# Shaping a nanobody against an SMI1/KNR4 family protein

The target was an SMI1/KNR4 family protein from Actinomycetes: MLTNGFEQHGQGGPVAAEYYCADSENGDHVDDPSEDSLFMLISDLNDTDNTFVVIQPDEDEPVWFASVAVLDEGGYEVVRRDTNRREHEVSTETAVGHIAGDLTKWLAARAS

The starting binder was a nanobody, numbered sequentially along its chain: EVQLVESGGGVVQPGGSLRLSCAASGFTVRESFMSWVRQAPGKGPEWVSSISGRIGVTLYADSVKGRFTISRDNSKNTLYLQMNSLRPEDTALYYCAKEAEDSYDIDYSSQGTLVTVSS

Predicted starting complex, target first:
């Protein structure tokens, strides 16, 4: 029986826990963000020193990403791009809850 | 008037490096989705790499991952492609392009610069 040196993490597999992450301009980092986490990250954005958040696979050179950036006039620019699936969408949105919900669905399709 | 002027192509041996530049005028690189595209002799165009406008997220084709790096200098309104560990199959005409805002369509492209990798 081993009593030190080797411990297992929780029940989540490596894919679920570290498949993709969100990073804000201010340095906030969230692995495998939930819809609630995305809502909070987007709500923390402002037009001065925390202007965007990026969500992408935890890889050195990802082939897809989503991003949310504050617009000077108010509202948000939302980008969803996946080069392997030839998806490229840029939209202007105002409702943080809708952005977080739509992104959660879009991200779920990347993870499968 | 929109212009894209590239430079930096040439002949290099396998394993070598080249850096391509693409100077833009008539639009702001920082606000645009910019891409490098290549076309090998006798083949159709192949997307190589992109950088998103507002936040600068970078994307790479599988064939160049780990060897090529896209970047930009917003103060010079210039896009770059650093190509390392070059292989003969990287031989192609390389050009930069400004993509349309909400599609993969190309609004403008440069004429291209030839990169030849031969041993």
């Amino acid at each position: 029986m081993l009593t030190n040196g080797f411990e297992q993490h929780g029940q989540g597999g490596p894919v679920a826990a570290e498949y993709y992450c969100a990073d804000s301009e201010n340095g906030d980092h969230v692995d495998d963000p939930s819809e609630d986490s995305l809502f909070m990250l987007i709500s923390d954005l402002n037009d001065t020193d925390n202007t965007f958040v990026v969500i992408q696979p935890d890889e050195d050179e990802p082939v897809w990403f989503a991003s949310v950036a504050v617009l000077d006039e108010g509202g948000y620019e939302v980008v969803r791009r996946d080069t392997n699936r030839r998806e490229h969408e840029v939209s202007t949105e105002t409702a943080v809850g809708h952005i977080a919900g739509d992104l959660t669905k879009w991200l779920a399709a990347r993870a499968s | 008037e929109v212009q894209l002027v590239e430079s930096g192509g040439g002949v290099v041996q396998p394993g070598g490096s080249l850096r391509l530049s693409c100077a833009a005028s008539g639009f702001t690189v920082r606000e645009s989705f910019m891409s490098w595209v290549r076309q090998a002799p006798g083949k159709g165009p192949e997307w190589v790499s992109s950088i998103s406008g507002r936040i600068g997220v970078t994307l790479y084709a599988d064939s160049v991952k780990g060897r090529f790096t896209i970047s930009r200098d917003n103060s010079k309104n210039t896009l770059y492609l650093q190509m390392n560990s070059l292989r003969p199959e990287d031989t192609a005409l390389y050009y930069c392009a400004k993509e349309a805002e909400d599609s993969y369509d190309i609004d403008y492209s440069s004429q291209g610069t030839l990169v030849t990798v031969s041993s």

All structures and binding changes described here were predicted by computer, and none was measured in the lab.

## Around target Arg81 and His88

In the first step, a binder with aspartate in place of Glu99 was compared with the starting design, and its predicted binding was worse. Glu99 had formed a salt bridge with target Arg81, whereas the variant could not be placed reliably. Aspartate keeps the charge but is one carbon shorter, so reach probably mattered. Glu99 stayed.

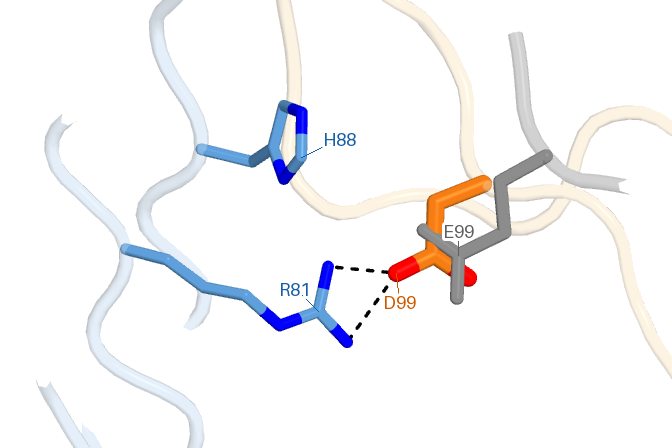
Aspartate in place of Glu99 near target Arg81 and His88, with the old side chain gray, the new one orange and target residues blue. Dashes in these pictures mark polar contacts in a single prediction; some don't hold up in repeat predictions, and the text doesn't count them.

The variant with asparagine in place of Ser103 showed essentially unchanged predicted binding and was not kept. Ser103 had hydrogen-bonded to target His88 through its backbone, which may explain the tolerance, although the variant's own pose was uncertain.

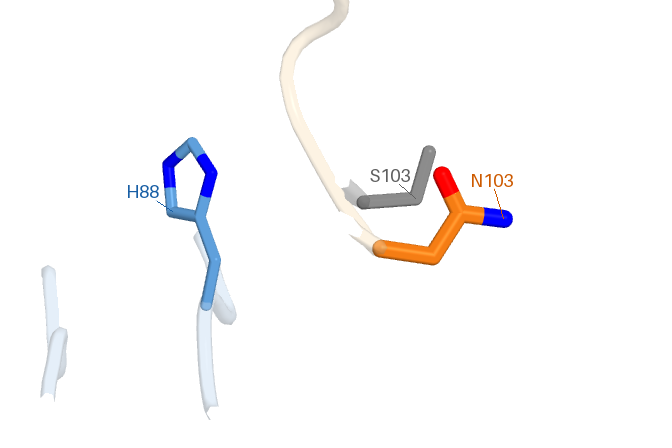
Asparagine in place of Ser103, beside target His88.

## The strand surface at target Phe52, Val54 and Phe65

Tyrosine in place of Ile55 rendered the binder less potent in the prediction. Ile55 had rested against target Phe52, Val54 and Ser67. No dependable pose emerged with tyrosine, whose ring may have fitted this patch less well than a compact, branched side chain. Isoleucine remained.

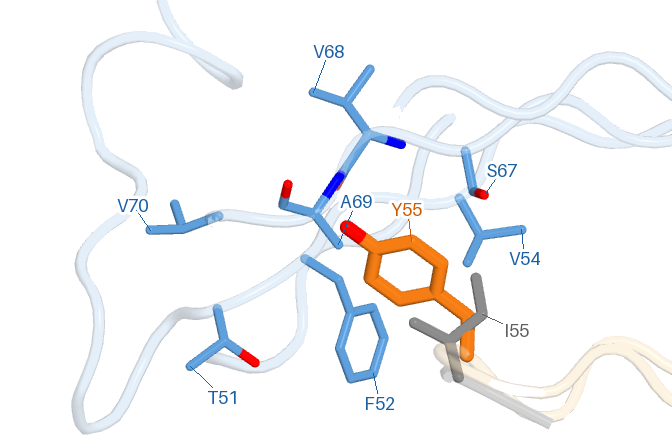
Tyrosine in place of Ile55, laid onto the earlier design's pose near target Phe52, Val54 and Ser67.

What leucine in place of Ser52 produced was weaker predicted binding. The small serine had lain against target Phe65, and leucine left the binder's position unresolved. There may have been too little room for it.

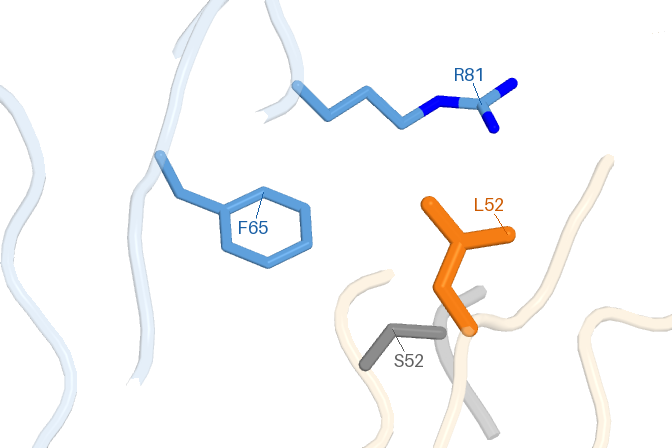
Leucine in place of Ser52, near target Phe65 and Arg81.

The next step put threonine in place of Ser52, and the computed outcome was a decline. Again the complex was uncertain. Threonine adds only a methyl group, suggesting a close fit against target Phe65. The starting sequence remained the best design so far.

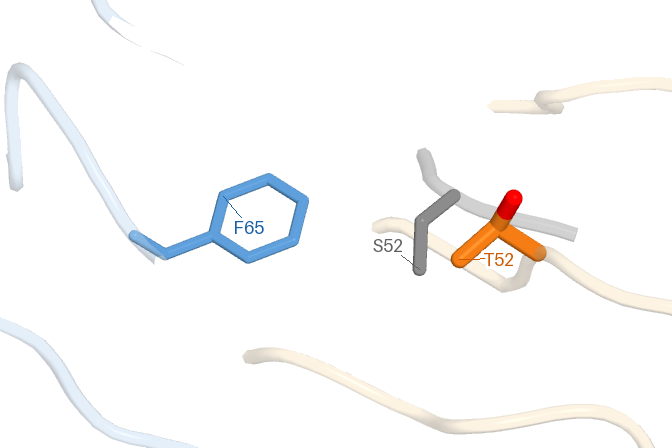
Threonine in place of Ser52, beside target Phe65.

## The target stretch from Arg81 to His88

A variant with tryptophan in place of Tyr104 was assessed, and its predicted binding was better. Tyrosine had contacted target Arg81, Arg86, Glu87 and His88. Tryptophan kept these neighbours, reached target Thr83 and hydrogen-bonded to the backbone of target Glu87, presumably through its ring NH. These gains apparently outweighed the loss of binder Ser103's bond to target His88, and Trp104 was carried forward.

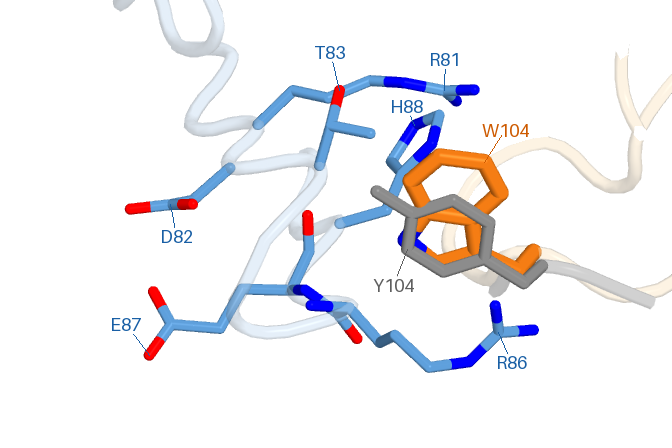
Tryptophan in place of Tyr104, among target Arg81, Thr83, Arg86, Glu87 and His88.

The variant with glutamine in place of Trp104 showed about the same modelled binding. Glutamine lost contact with target His88 but preserved the rest, including the backbone bond, while binder Tyr60 gained contact with target Glu61. A well-placed hydrogen-bond donor may therefore have mattered more than a large ring. Trp104 was retained.

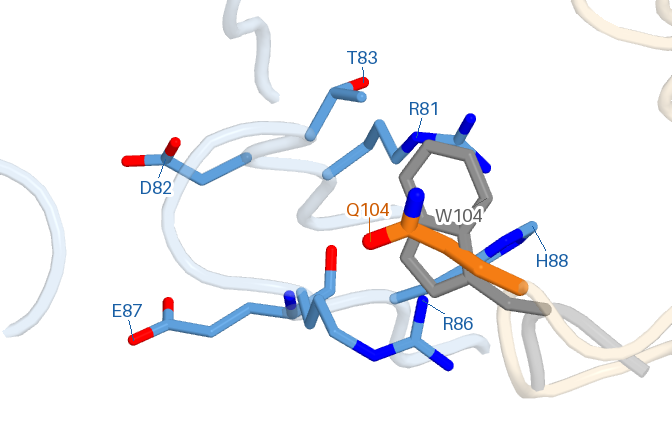
Glutamine in place of Trp104, among target Arg81, Thr83, Arg86, Glu87 and His88.

## In and around the central face

Alanine in place of Gly53 made the binder more potent in the prediction and joined the best design so far. Neither residue touched the target consistently, so contacts did not explain the gain. Alanine restricts the backbone more than glycine and may have steadied the loop.

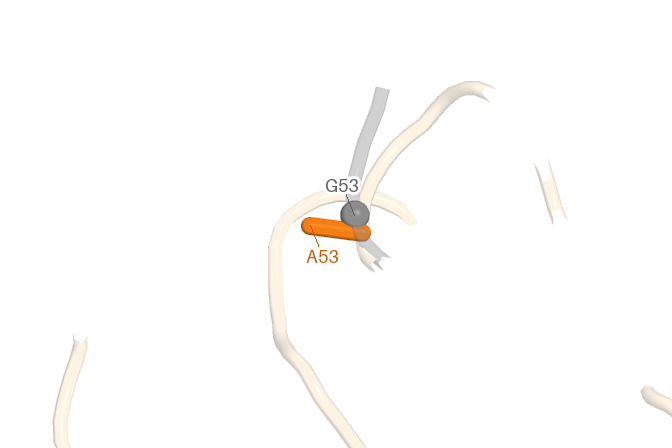
Alanine in place of Gly53, with no target residue close enough to draw.

Leucine in place of Phe33 produced much weaker predicted binding and was dropped. The phenyl ring had sat against target Phe65, Arg81 and His88, and the variant had no trustworthy pose. Hydrophobicity alone seemed insufficient here.

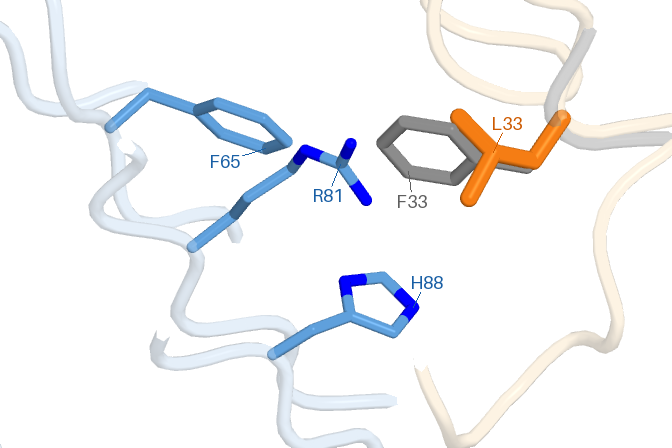
Leucine in place of Phe33, near target Phe65, Arg81 and His88.

Two replacements came together, isoleucine in place of Leu59 and aspartate in place of Ser103, and computed binding declined. Leu59 had spanned target Val63, Trp64, Phe65, Arg81 and Thr83; isoleucine lost the first two. Binder residue 103 only grazed target His88 in either form. Reduced packing was a plausible cause, but the added charge could not be excluded. Neither replacement was kept.

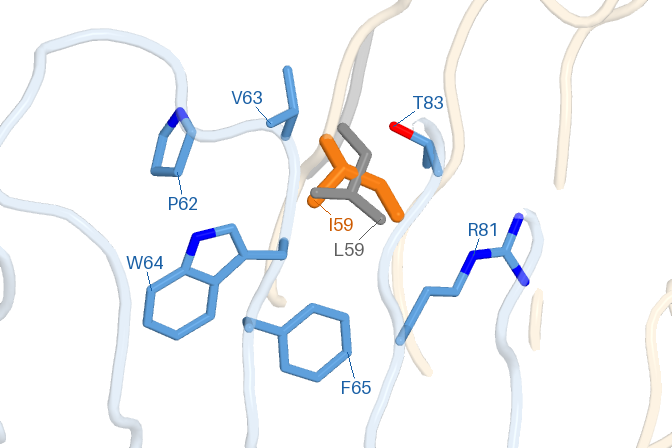
Isoleucine in place of Leu59, near target Val63, Trp64, Phe65, Arg81 and Thr83.

A variant with tyrosine in place of Ser52 and tryptophan in place of Glu99 was compared with the best design so far, and its predicted binding was far worse. It could not be positioned with confidence and was discarded. The pair enlarged the small residue beside target Phe65 and removed the acidic partner of target Arg81; either or both could have been responsible.

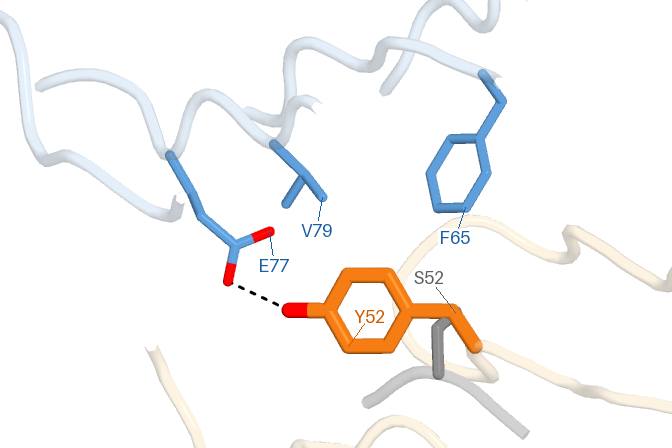
Tyrosine in place of Ser52, near target Phe65, Glu77 and Val79.

The variant with glutamine in place of Glu99 showed reduced predicted binding. The salt bridge to target Arg81 became a hydrogen bond. Glutamine has glutamate's length without its charge, so this step and the earlier aspartate together suggested that both properties counted. Glu99 stayed.

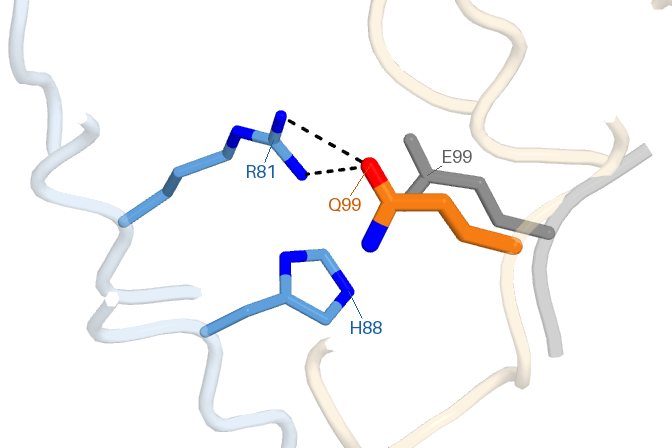
Glutamine in place of Glu99, near target Arg81 and His88.

Leucine in place of Ile55 left the binder far less potent in the prediction. Isoleucine had touched target Phe52 and Val54, but leucine reached only the former, and binder Trp104 lost its bond to the backbone of target Glu87. Since the two side chains are isomers, branching rather than size probably made the difference. Ile55 was retained.

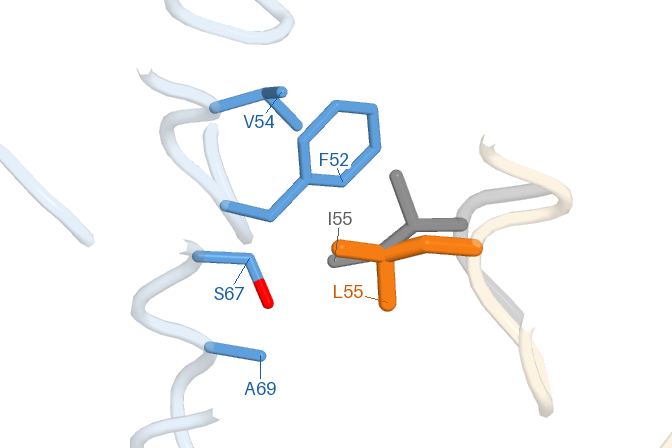
Leucine in place of Ile55, near target Phe52, Val54, Ser67 and Ala69.

Tyrosine in place of Phe33, together with leucine in place of Asp102, produced weaker modelled binding. Tyrosine kept contact with target His88 but exchanged target Phe65 and Arg81 for Val79. Leucine settled against target Val90, whereas aspartate had only brushed target His88 and Val90. Binder Trp104 again lost its bond to the target backbone. The two effects could not be separated, and both replacements were dropped.

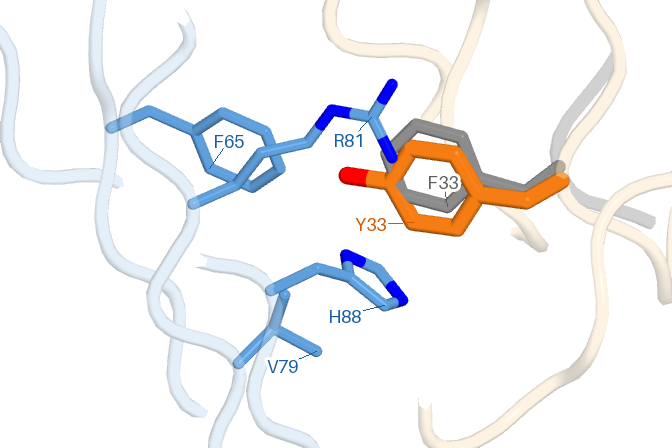
Tyrosine in place of Phe33, near target Phe65, Val79, Arg81 and His88.

The binder next received isoleucine in place of Val57, with no appreciable change in predicted binding. Both side chains lay against target Val54 and Phe65, so the extra carbon seemed tolerated but found no new partner. Valine stayed.

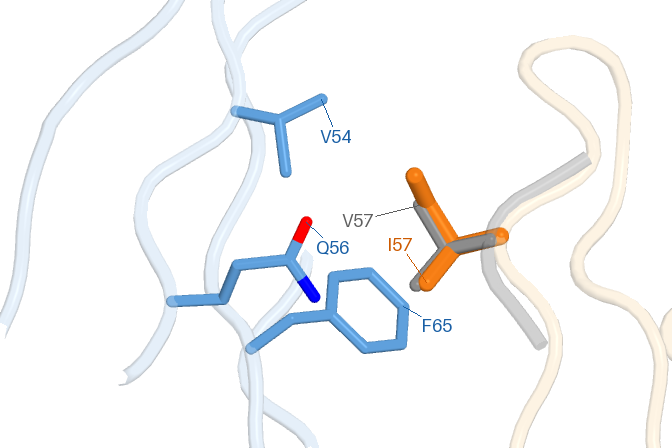
Isoleucine in place of Val57, near target Val54, Gln56 and Phe65.

A variant with alanine in place of Val57 was evaluated, and its computed binding was far worse. No reliable pose was found. A lone methyl group was probably too small to cover target Val54 and Phe65 as valine and isoleucine had, and Val57 remained.

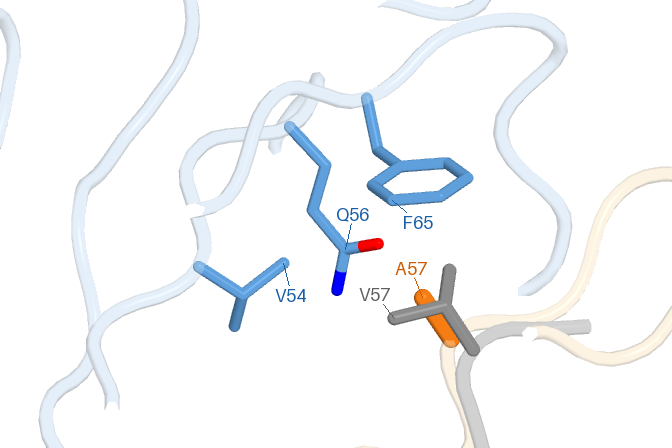
Alanine in place of Val57, near target Val54, Gln56 and Phe65.

## Between target Glu77 and His88

The variant with glutamine in place of Phe33 and asparagine in place of Glu101 showed improved predicted binding. Glu101 had sat near the like charge of target Glu77, whereas neutral asparagine lightly touched target His88 and Val90. Gln33 kept contact with target Arg81 and His88 but not Phe65, and binder Ser50 lost a hydrogen bond to target Arg81. Relief of repulsion may have outweighed these losses, although neither replacement was tested alone. Both were carried forward.

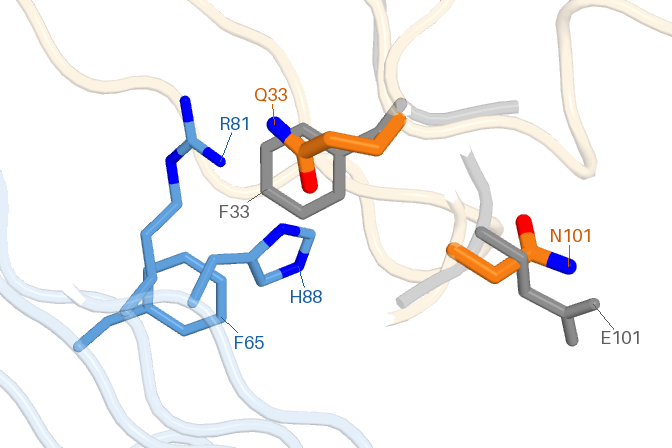
Glutamine in place of Phe33 and asparagine in place of Glu101, with target Phe65, Arg81 and His88.

Arginine in place of Asn101 rendered the binder more potent in the prediction and was kept. Where asparagine had made only glancing contacts, arginine formed a salt bridge with target Glu77 and a backbone hydrogen bond to target His88. The bond from binder Ser50 to target Arg81 also returned. A long, positive side chain appeared to suit this acidic spot.

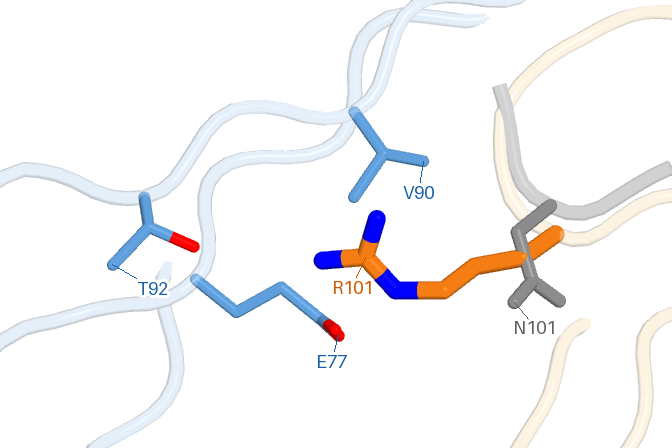
Arginine in place of Asn101, near target Glu77, Val90 and Thr92.

## The whole interface

The best design overall carried Gln33, Ala53, Arg101 and Trp104. Its interface was modelled with confidence, and its predicted binding was far better than that of the starting nanobody.

Its sequence was: EVQLVESGGGVVQPGGSLRLSCAASGFTVRESQMSWVRQAPGKGPEWVSSISARIGVTLYADSVKGRFTISRDNSKNTLYLQMNSLRPEDTALYYCAKEARDSWDIDYSSQGTLVTVSS

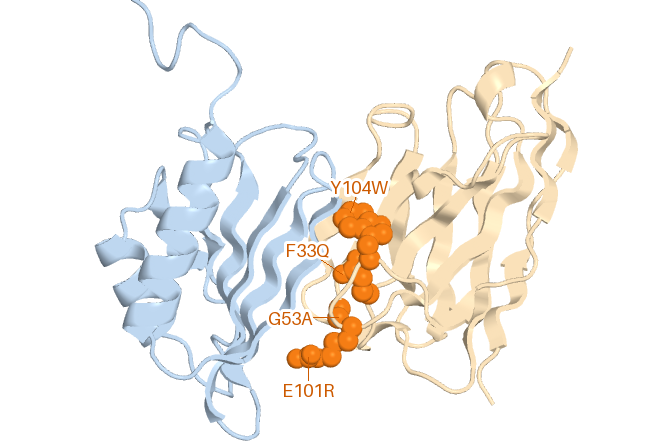
The final complex, with the target pale blue, the binder pale orange and side chains that differ from the start as orange spheres.

The predictions favored a binder that matched the target's charges, with a full-length glutamate at 99 for target Arg81 and arginines at 54 and 101 for target Glu77. On the hydrophobic strand surface they favored binder Ile55 against target Phe52, valine or isoleucine at 57 against target Val54 and Phe65, and a small serine at 52. Binder Leu59 provided broad packing nearby, and alanine was preferred to glycine at 53.

At binder position 104, tryptophan and glutamine served about equally. Both could donate a hydrogen bond to the backbone of target Glu87, although the final model showed only packing there. Binder position 33 was less clear, because glutamine was tried only alongside another replacement. Binder Trp47, Ser50, Arg54 and Lys65 made contacts but were never varied.

The predictions disfavored shortening or neutralizing binder Glu99, enlarging Ser52, reshaping Ile55, shrinking Val57 and putting leucine at 33. They also suggested keeping negative charge away from target Glu77.